The target was an HTH gntR-type domain-containing protein from Thermotoga.

Target sequence: MSKVHETVEKIEKLIEEMNLKKGDRLPSERELCERTGASRIIVREALSFLKASGIIKSRRGSGNYIVRLPREKNSRSENFELFLEYDIDELVNAREFLDKAIAEFCLHNFTLQMIEDMERFLSMMKENYKRKNFQSLTEADIMFHKVYIKAARNPIISSLAGNLLEYMKSRIWYVLKKDYLADSEYQKRSIKFHEDILNAIVSNNKTHLLKAIENHYKNILDHLSL

Starting nanobody, numbered sequentially along the chain: QVQLQESGGGLVQPGGSLRLSCAASGFTFKINAMGWFRQAPGKEREFVAASDRFGDDTNYADSVKGRFTISTDNAKNTVYLQMNSLNSGDTAVYYCAASLDLDPDFPNEGDYDYWGQGTQVTVSS

The predicted pose of the binder on its target:
């Protein structure tokens, strides 16, 4: 069990022990560090999971508030529990494996509408790059990939991969965002690799698509190792 | 895989105005900047003006600054060059160019990947 998973369980237990209810404020990050014994980074990641699971919401400048009690867990929180057991590079490797499988078996499933949607999200990435809005750039990036995974034409794959994308977004924003999102050279390379993916799809070129996917994920992994 | 088509060239009197258009077709999602170069007879091709695809970053050659205005219509993948106060030194073939680079060096021809066939602008006298 990862330190993040243990910390999530401790926070959920604290909610019960403190008899907190919907709308109540969670203890501060500092207090959670003290009560859980976890570092600030680990507590922030646990809170990111709880937000992504729909258990809490942040209010800027006011802290974290309970939206749904832990005993009322839904399918979203159950799906996210899988990702607490793994390092971020394992999650990235899982994304690459899935994207390559789609390239290998589902290239002919990309419709004109899907291509138009991917073009729109790519344009949004470029616009936000020029305007240095790297948070909005990352959101467009996620939407691009959500269209891509629909080529599997499998609602189970779409649900699992979509939840993986949302969890990765939350970890990047909450844990990594200061250095990761603000690196304009990384984002310029990222945009180029998304262009390459789209070009390969439009050209119906499986070999080029597989290579573009490899380059895309290599760029992410190299950046994470910094 | 990208094609560029210029239009709007022609004959004009000194002090007159023309508006050039360049429409991109094909894999236009790859285009990140567009610009204009010109070549007079017996001279090297020279930079005129360029813009990124969103109009957020523009650049002009000193010889045209204040007289020429570049603008973009991203929805139509088209760039325009409004040329005012034309003089005989502006007589040239004007070429549209497109760059795949997000941050090209606008005056550098080597940063442009696609070129149009050119349109003649002649300022009489």
């Amino acid at each position: 069990m990862s330190k993040v998973h243990e910390t999530v369980e401790k926070i959920e237990k604290l909610i019960e022990e403190m008899n907190l209810k919907k709308g109540d404020r969670l203890p501060s990050e500092r207090e959670l560090c003290e009560r859980t014994g976890a570092s600030r980074i680990i507590v922030r990641e646990a809170l990111s999971f709880l937000k992504a699971s729909g258990i809490i919401k942040s209010r800027r400048g006011s802290g974290n508030y309970i939206v749904r009690l832990p005993r009322e867990k839904n399918s979203r929180s159950e799906n996210f529990e899988l990702f607490l057991e793994y390092d971020i590079d394992e999650l990235v490797n899982a994304r690459e494996f899935l994207d390559k499988a789609i390239a290998e078996f589902c290239l002919h499933n990309f419709t004109l509408q899907m291509i138009e949607d991917m073009e729109r999200f790519l344009s949004m990435m470029k616009e936000n790059y020029k305007r240095k809005n790297f948070q909005s750039l990352t959101e467009a990036d996620i939407m691009f990939h959500k269209v891509y995974i629909k080529a599997a034409r499998n609602p189970i794959i779409s649900s699992l991969a979509g939840n993986l994308l949302e969890y990765m977004k939350s970890r990047i924003w909450y844990v990594l965002k200061k250095d990761y999102l603000a690196d304009s050279e990384y984002q310029k390379r990222s945009i180029k690799f998304h262009e390459d993916i789209l070009n390969a799809i439009v050209s119906n070129n499986k070999t080029h698509l597989l290579k573009a996917i490899e380059n895309h994920y290599k760029n992410i992994l190299d950046h994470l190792s910094l | 895989q990208v094609q560029l088509q210029e239009s709007g060239g022609g004959l004009v009197q000194p002090g007159g105005s023309l508006r050039l258009s360049c429409a991109a077709s094909g894999f236009t999602f790859k285009i990140n900047a567009m610009g204009w170069f010109r070549q007079a007879p017996g001279k090297e091709r020279e930079f005129v003006a360029a813009s990124d695809r969103f109009g957020d970053d523009t650049n002009y050659a000193d010889s045209v600054k204040g007289r020429f205005t570049i603008s973009t219509d991203n929805a139509k993948n088209t760039v325009y060059l409004q040329m005012n106060s034309l003089n005989s030194g502006d007589t040239a073939v004007y070429y549209c160019a497109a760059s795949l680079d997000l941050d090209p060096d606008f005056p550098n021809e080597g940063d442009y990947d696609y070129w149009g066939q050119g349109t003649q602008v002649t300022v009489s006298s």

All structures and effects on binding were computed rather than measured.

Following N32D+D56G+T58K in the binder, predicted binding was enhanced. In CDR1, N32 had hydrogen-bonded to target K126 and E195. The aspartate formed salt bridges with target K126 and K192, which plausibly outweighed its proximity to the like-charged E195. Binder F29 and K30 also settled against E195. In CDR2, G56 gave up a salt bridge to target R131, binder D52 lost one to target K130, and position 58 had no steady contact before or after. This mutant became the baseline.

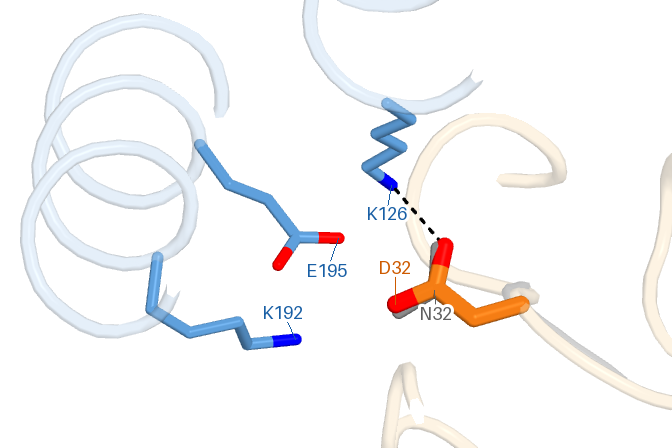
N32D beside target K126, K192 and E195, with the old side chain gray, the new one orange and target residues blue. Only one of the repeated predictions is pictured each time, with dashes for its possible hydrogen bonds; the text goes by what most predictions agree on, which may be fewer bonds.

With F54Y+D57N+L100V, the binder was predicted to bind about as strongly as before. In CDR2, Y54 kept an aromatic ring against target K126 and E127 and also reached target S123, while position 57 still only grazed target K130. CDR3 position 100 bonded to target K192 through its backbone, which valine did as well. The baseline was retained.

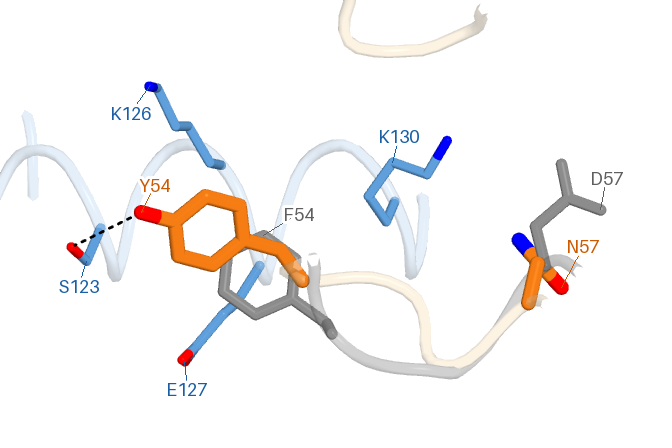
F54Y and D57N with target S123, K126, E127 and K130.

When G56T+D111E was made, modelled binding was better. Glycine, lacking a side chain, had made no steady contact, whereas threonine rested against target K130 and R131. CDR3 position 111 engaged the target in neither form, so the added CDR2 packing was the likelier cause, although it was not tested alone. Both substitutions were carried forward.

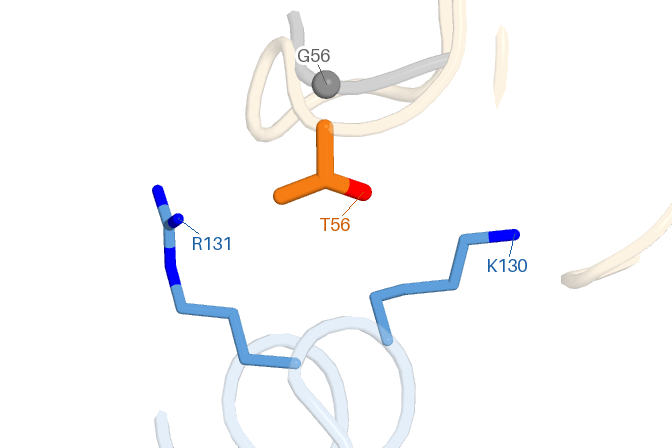
G56T with target K130 and R131.

Where K30L+L100T+E109P was made, predicted affinity fell sharply. Binder K30 had lain against target E195, while L100 and E109 in CDR3 had no steady contacts in this baseline. Leucine removed a positive charge beside an acidic residue, a possible cause, but the mutant could not be placed reliably on the target and was discarded.

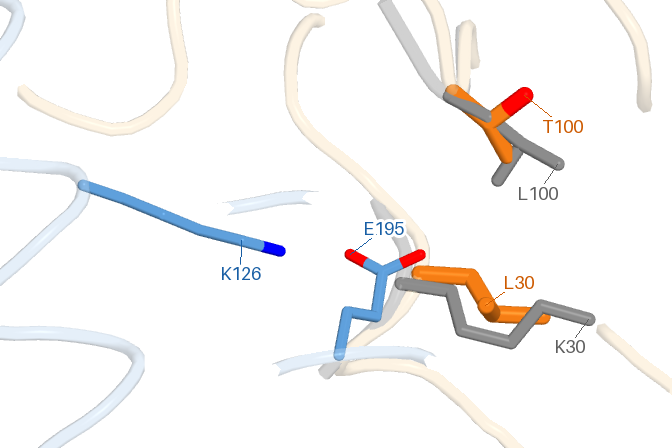
K30L and L100T laid onto the baseline pose, with target K126 and E195.

The computed effect of K30L+R53K was a much looser hold on the target. R53K conserved the positive charge in CDR2 near target K126, whereas K30L again put a hydrocarbon in place of the lysine next to target E195. No dependable complex emerged, but the repetition cast suspicion on K30L.

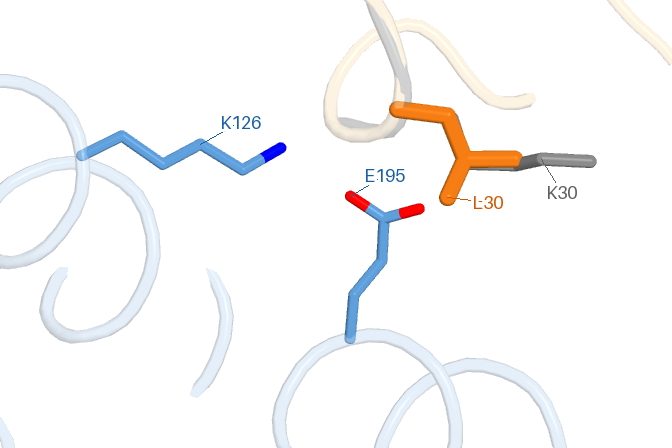
K30L superimposed on the baseline pose, near target K126 and E195.

Following K30L+P104A, predicted binding was greatly reduced, and the binding geometry was uncertain. Binder P104 had made no steady target contact. Replacing it could have altered CDR3 flexibility, but losing the lysine beside target E195 was the simpler explanation.

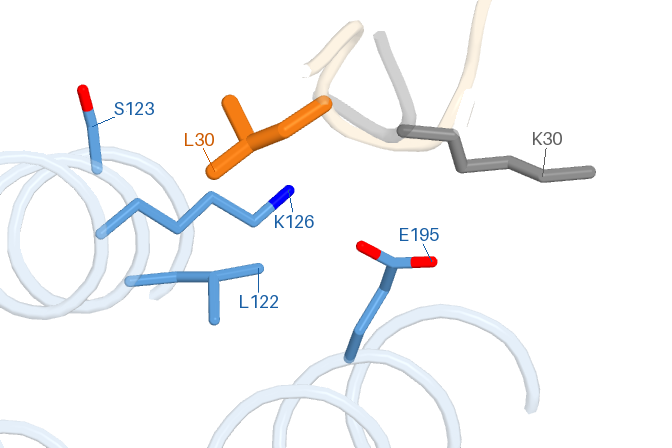
K30L on the baseline pose, with target L122, S123, K126 and E195.

With D32K+D103Y, the binder was expected to bind far more weakly. Binder D32 had formed a salt bridge with target K126, and D103 in CDR3 had paired with target K130 while hydrogen-bonding to Y129. Reversing one charge and replacing the other with a bulky ring presumably spoiled the match to this lysine-rich surface. The new contacts could not be established, nor the two effects separated.

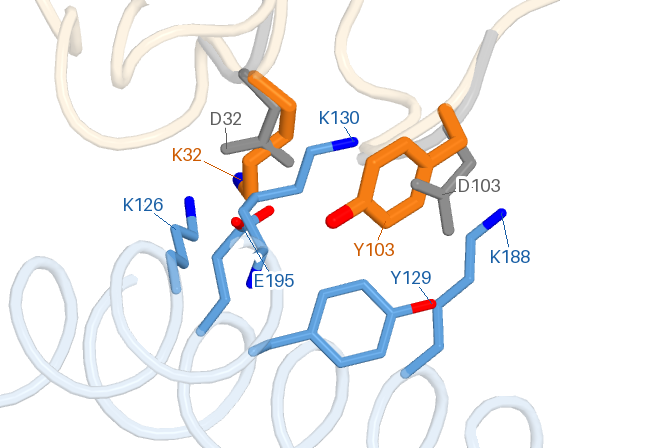
D103Y and D32K overlaid on the baseline pose, with target K126, Y129, K130, K188 and E195.

When K30L+P104A+E109P was made, modelled binding was much poorer, with no trustworthy placement of the binder. Neither CDR3 residue had been in steady contact with the target. Moving a proline might have reshaped that loop, but the only contact directly affected was again that of binder K30 with target E195.

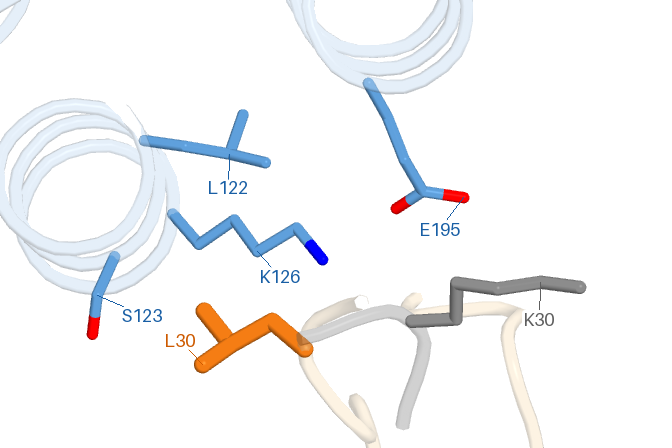
K30L laid onto the baseline pose beside target L122, S123, K126 and E195.

Where K30L+K58I+L100T was made, computed affinity dropped steeply and the complex was again ill defined. Binder K58 and L100 had lacked steady target partners. K30L had now accompanied large losses in varied combinations, suggesting that leucine was ill suited to the charged surroundings of target E195.

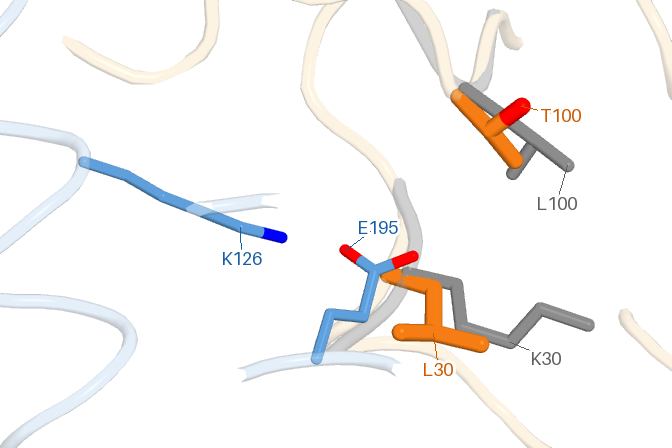
K30L and L100T on the baseline pose, near target K126 and E195.

The predicted effect of L100T+P104A+E109P was a tighter hold. The backbone of T100 hydrogen-bonded to target K192, and binder F29 gained packing against target L122, although T56 lost its contact with target K130. A104 and P109 made no steady contacts, so the benefit may have come through the conformation of CDR3. All three substitutions had previously been paired with K30L, which further implicated that leucine in the earlier losses. This mutant became the baseline.

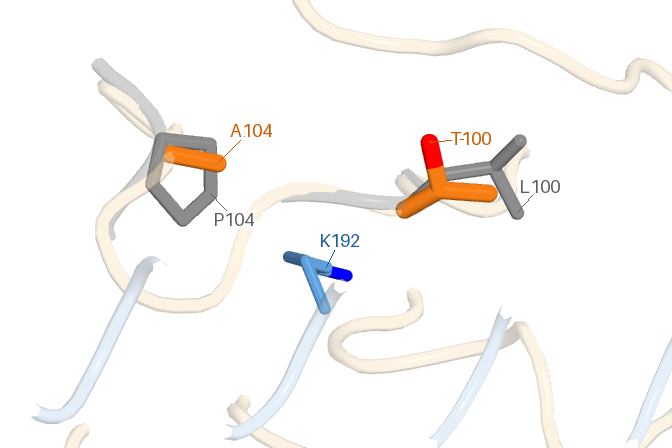
L100T and P104A with target K192.

Following D32G+F54W+D103I, predicted binding was severely reduced. The two binder aspartates had supplied salt bridges to target K126, K192, K130 and K188, which neither glycine nor isoleucine could replace. Tryptophan also enlarged the ring that had fitted against target S123, K126 and E127. Without a credible model of the complex, lost charge pairing remained a plausible cause and the role of W54 was unknown.

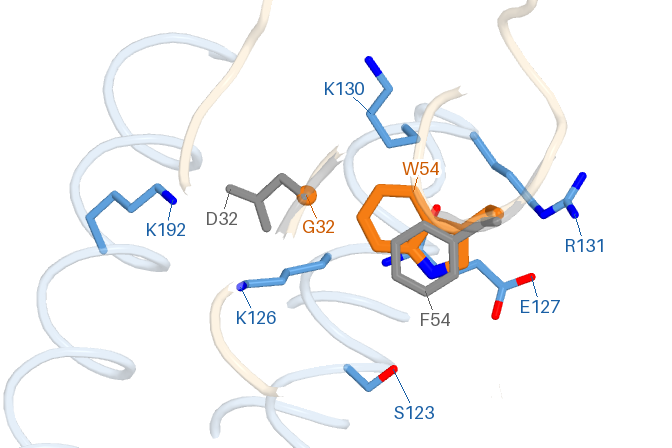
F54W and D32G overlaid on the baseline pose, with target S123, K126, E127, K130, R131 and K192.

With K30S+D32N+E111D, the binder was predicted to bind much more weakly. The short S30 only brushed target K126 and E195, and neutral N32 offered a hydrogen bond to K126 in place of salt bridges to K126 and K192. Position 111 still had no steady partner. Binder D52, T56 and T100 also lost their respective contacts with target K130, R131 and K192, suggesting a disturbance well beyond CDR1.

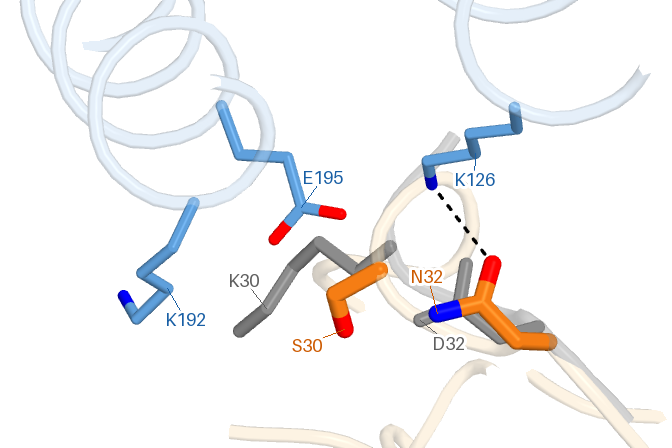
D32N and K30S with target K126, K192 and E195.

When K30S+R53K+F106L was made, modelled binding was poorer. Serine again failed to reproduce the lysine's packing against target E195. K53 no longer sat close to the like-charged target K126, but any relief was evidently insufficient. In CDR3, position 106 made no steady contact in either form, and L102 traded packing against target K188 for K130. The result was consistent with a preference for lysine at binder position 30.

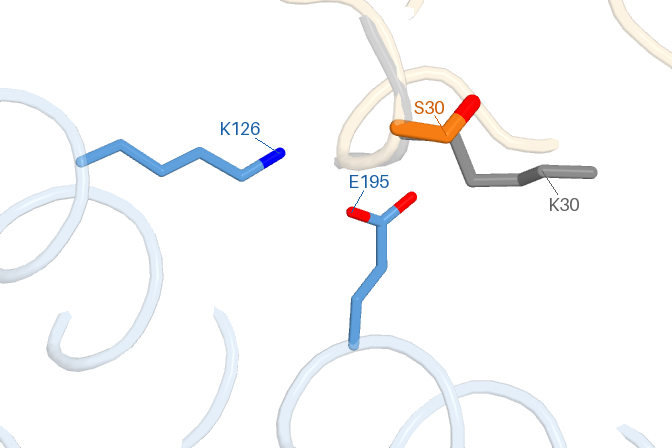
K30S with target K126 and E195.

Where D32N+T100I was made, predicted affinity declined steeply. Both positions lost their links to target K192, namely the salt bridge from D32 and the backbone hydrogen bond from T100. N32 held target K126 by a hydrogen bond and packing but without charge pairing. Binder F29 and K30 also came away from target E195, and F29 from target L122. This undid contacts gained earlier, suggesting that D32 and T100 helped seat CDR1.

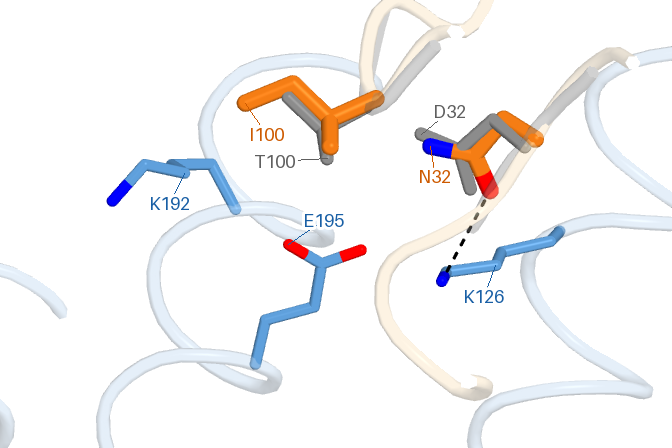
D32N and T100I with target K126, K192 and E195.

The computed effect of F27Y+D52Y+F54N was a far looser hold. In CDR1, Y27 preserved the packing against target N199 and V202, and in CDR2, Y52 stayed against target K130 and added a hydrogen bond. The small, polar N54, however, lost the ring's contacts with target S123, K126 and E127, and binder T56 parted from target R131. Removing the ring at position 54 was the most likely cause, though it was not isolated.

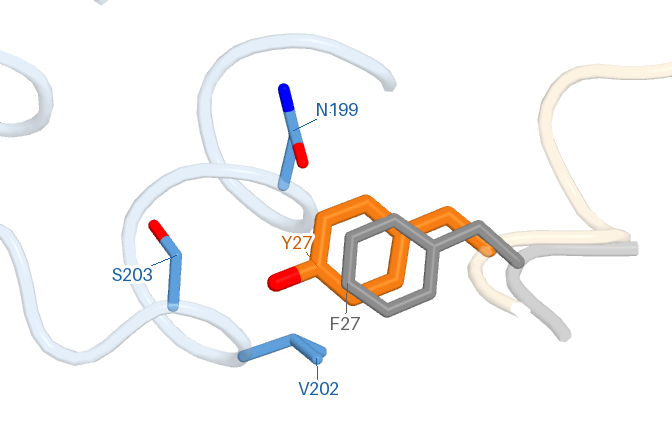
F27Y with target N199, V202 and S203.

Following F29Y+T56I+D101L, predicted binding was greatly reduced. Y29 gained a hydrogen bond to target N199 but lost the hydrophobic contact with target L122, while I56 lay against target R131 as threonine had. In CDR3, L101 could not maintain the aspartate's salt bridge to target K188, and binder D32 and T100 lost their bonds to target K192. Weaker engagement of these lysines may have combined with a poorer fit at position 29.

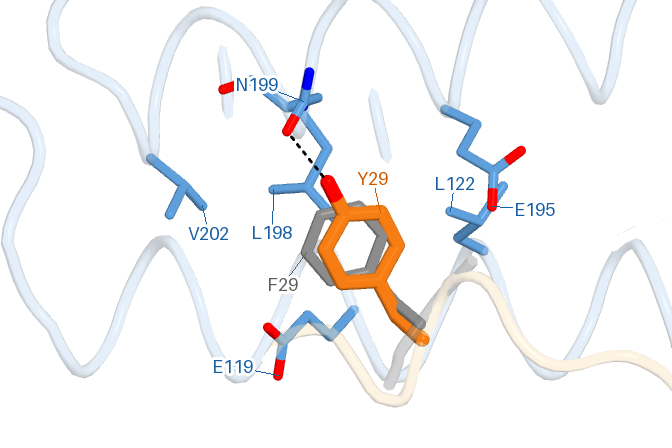
F29Y with target E119, L122, E195, L198, N199 and V202.

The best design carried N32D+D56T+T58K+L100T+P104A+E109P+D111E and was predicted to bind far better than the starting nanobody, with a confidently modelled interface.

Final sequence: QVQLQESGGGLVQPGGSLRLSCAASGFTFKIDAMGWFRQAPGKEREFVAASDRFGTDKNYADSVKGRFTISTDNAKNTVYLQMNSLNSGDTAVYYCAASTDLDADFPNPGEYDYWGQGTQVTVSS

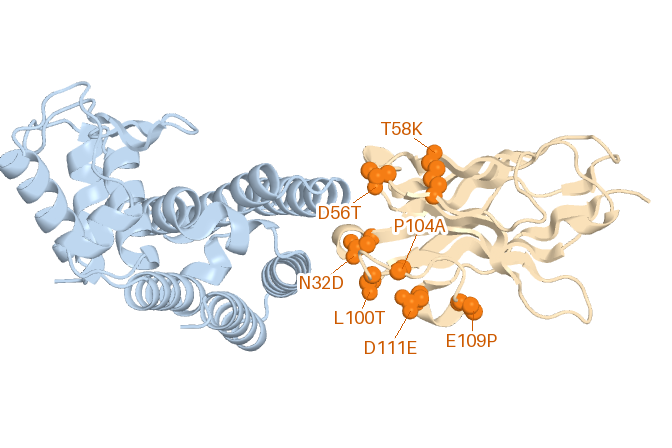
The whole final complex, with the target pale blue, the binder pale orange and side chains that differ from the start as orange spheres.

Overall, the predictions favored a binder that met the lysines of this helical surface with acidic side chains: D32 for target K126 and K192, D101 for target K188, and D103 for target K130 and K188. Beside target E195, they favored lysine at binder position 30. Hydrophobic side chains supplied much of the packing, with binder F27 against target N199 and V202, F29 in the patch around target L122 and L198, F54 across target S123, K126 and E127, and L102 against target Y129, I191 and nearby lysines. Threonine suited binder position 56, against target R131, and position 100, whose backbone bonded to target K192.

The predictions disfavored mutants that put leucine or serine at position 30, removed the negative charge at 32, 101 or 103, or replaced the ring at 54 with a small polar group. Added tyrosine hydrogen bonds did not compensate for such losses. Because every mutant combined substitutions, these preferences remained inferences from recurring outcomes and modelled contacts.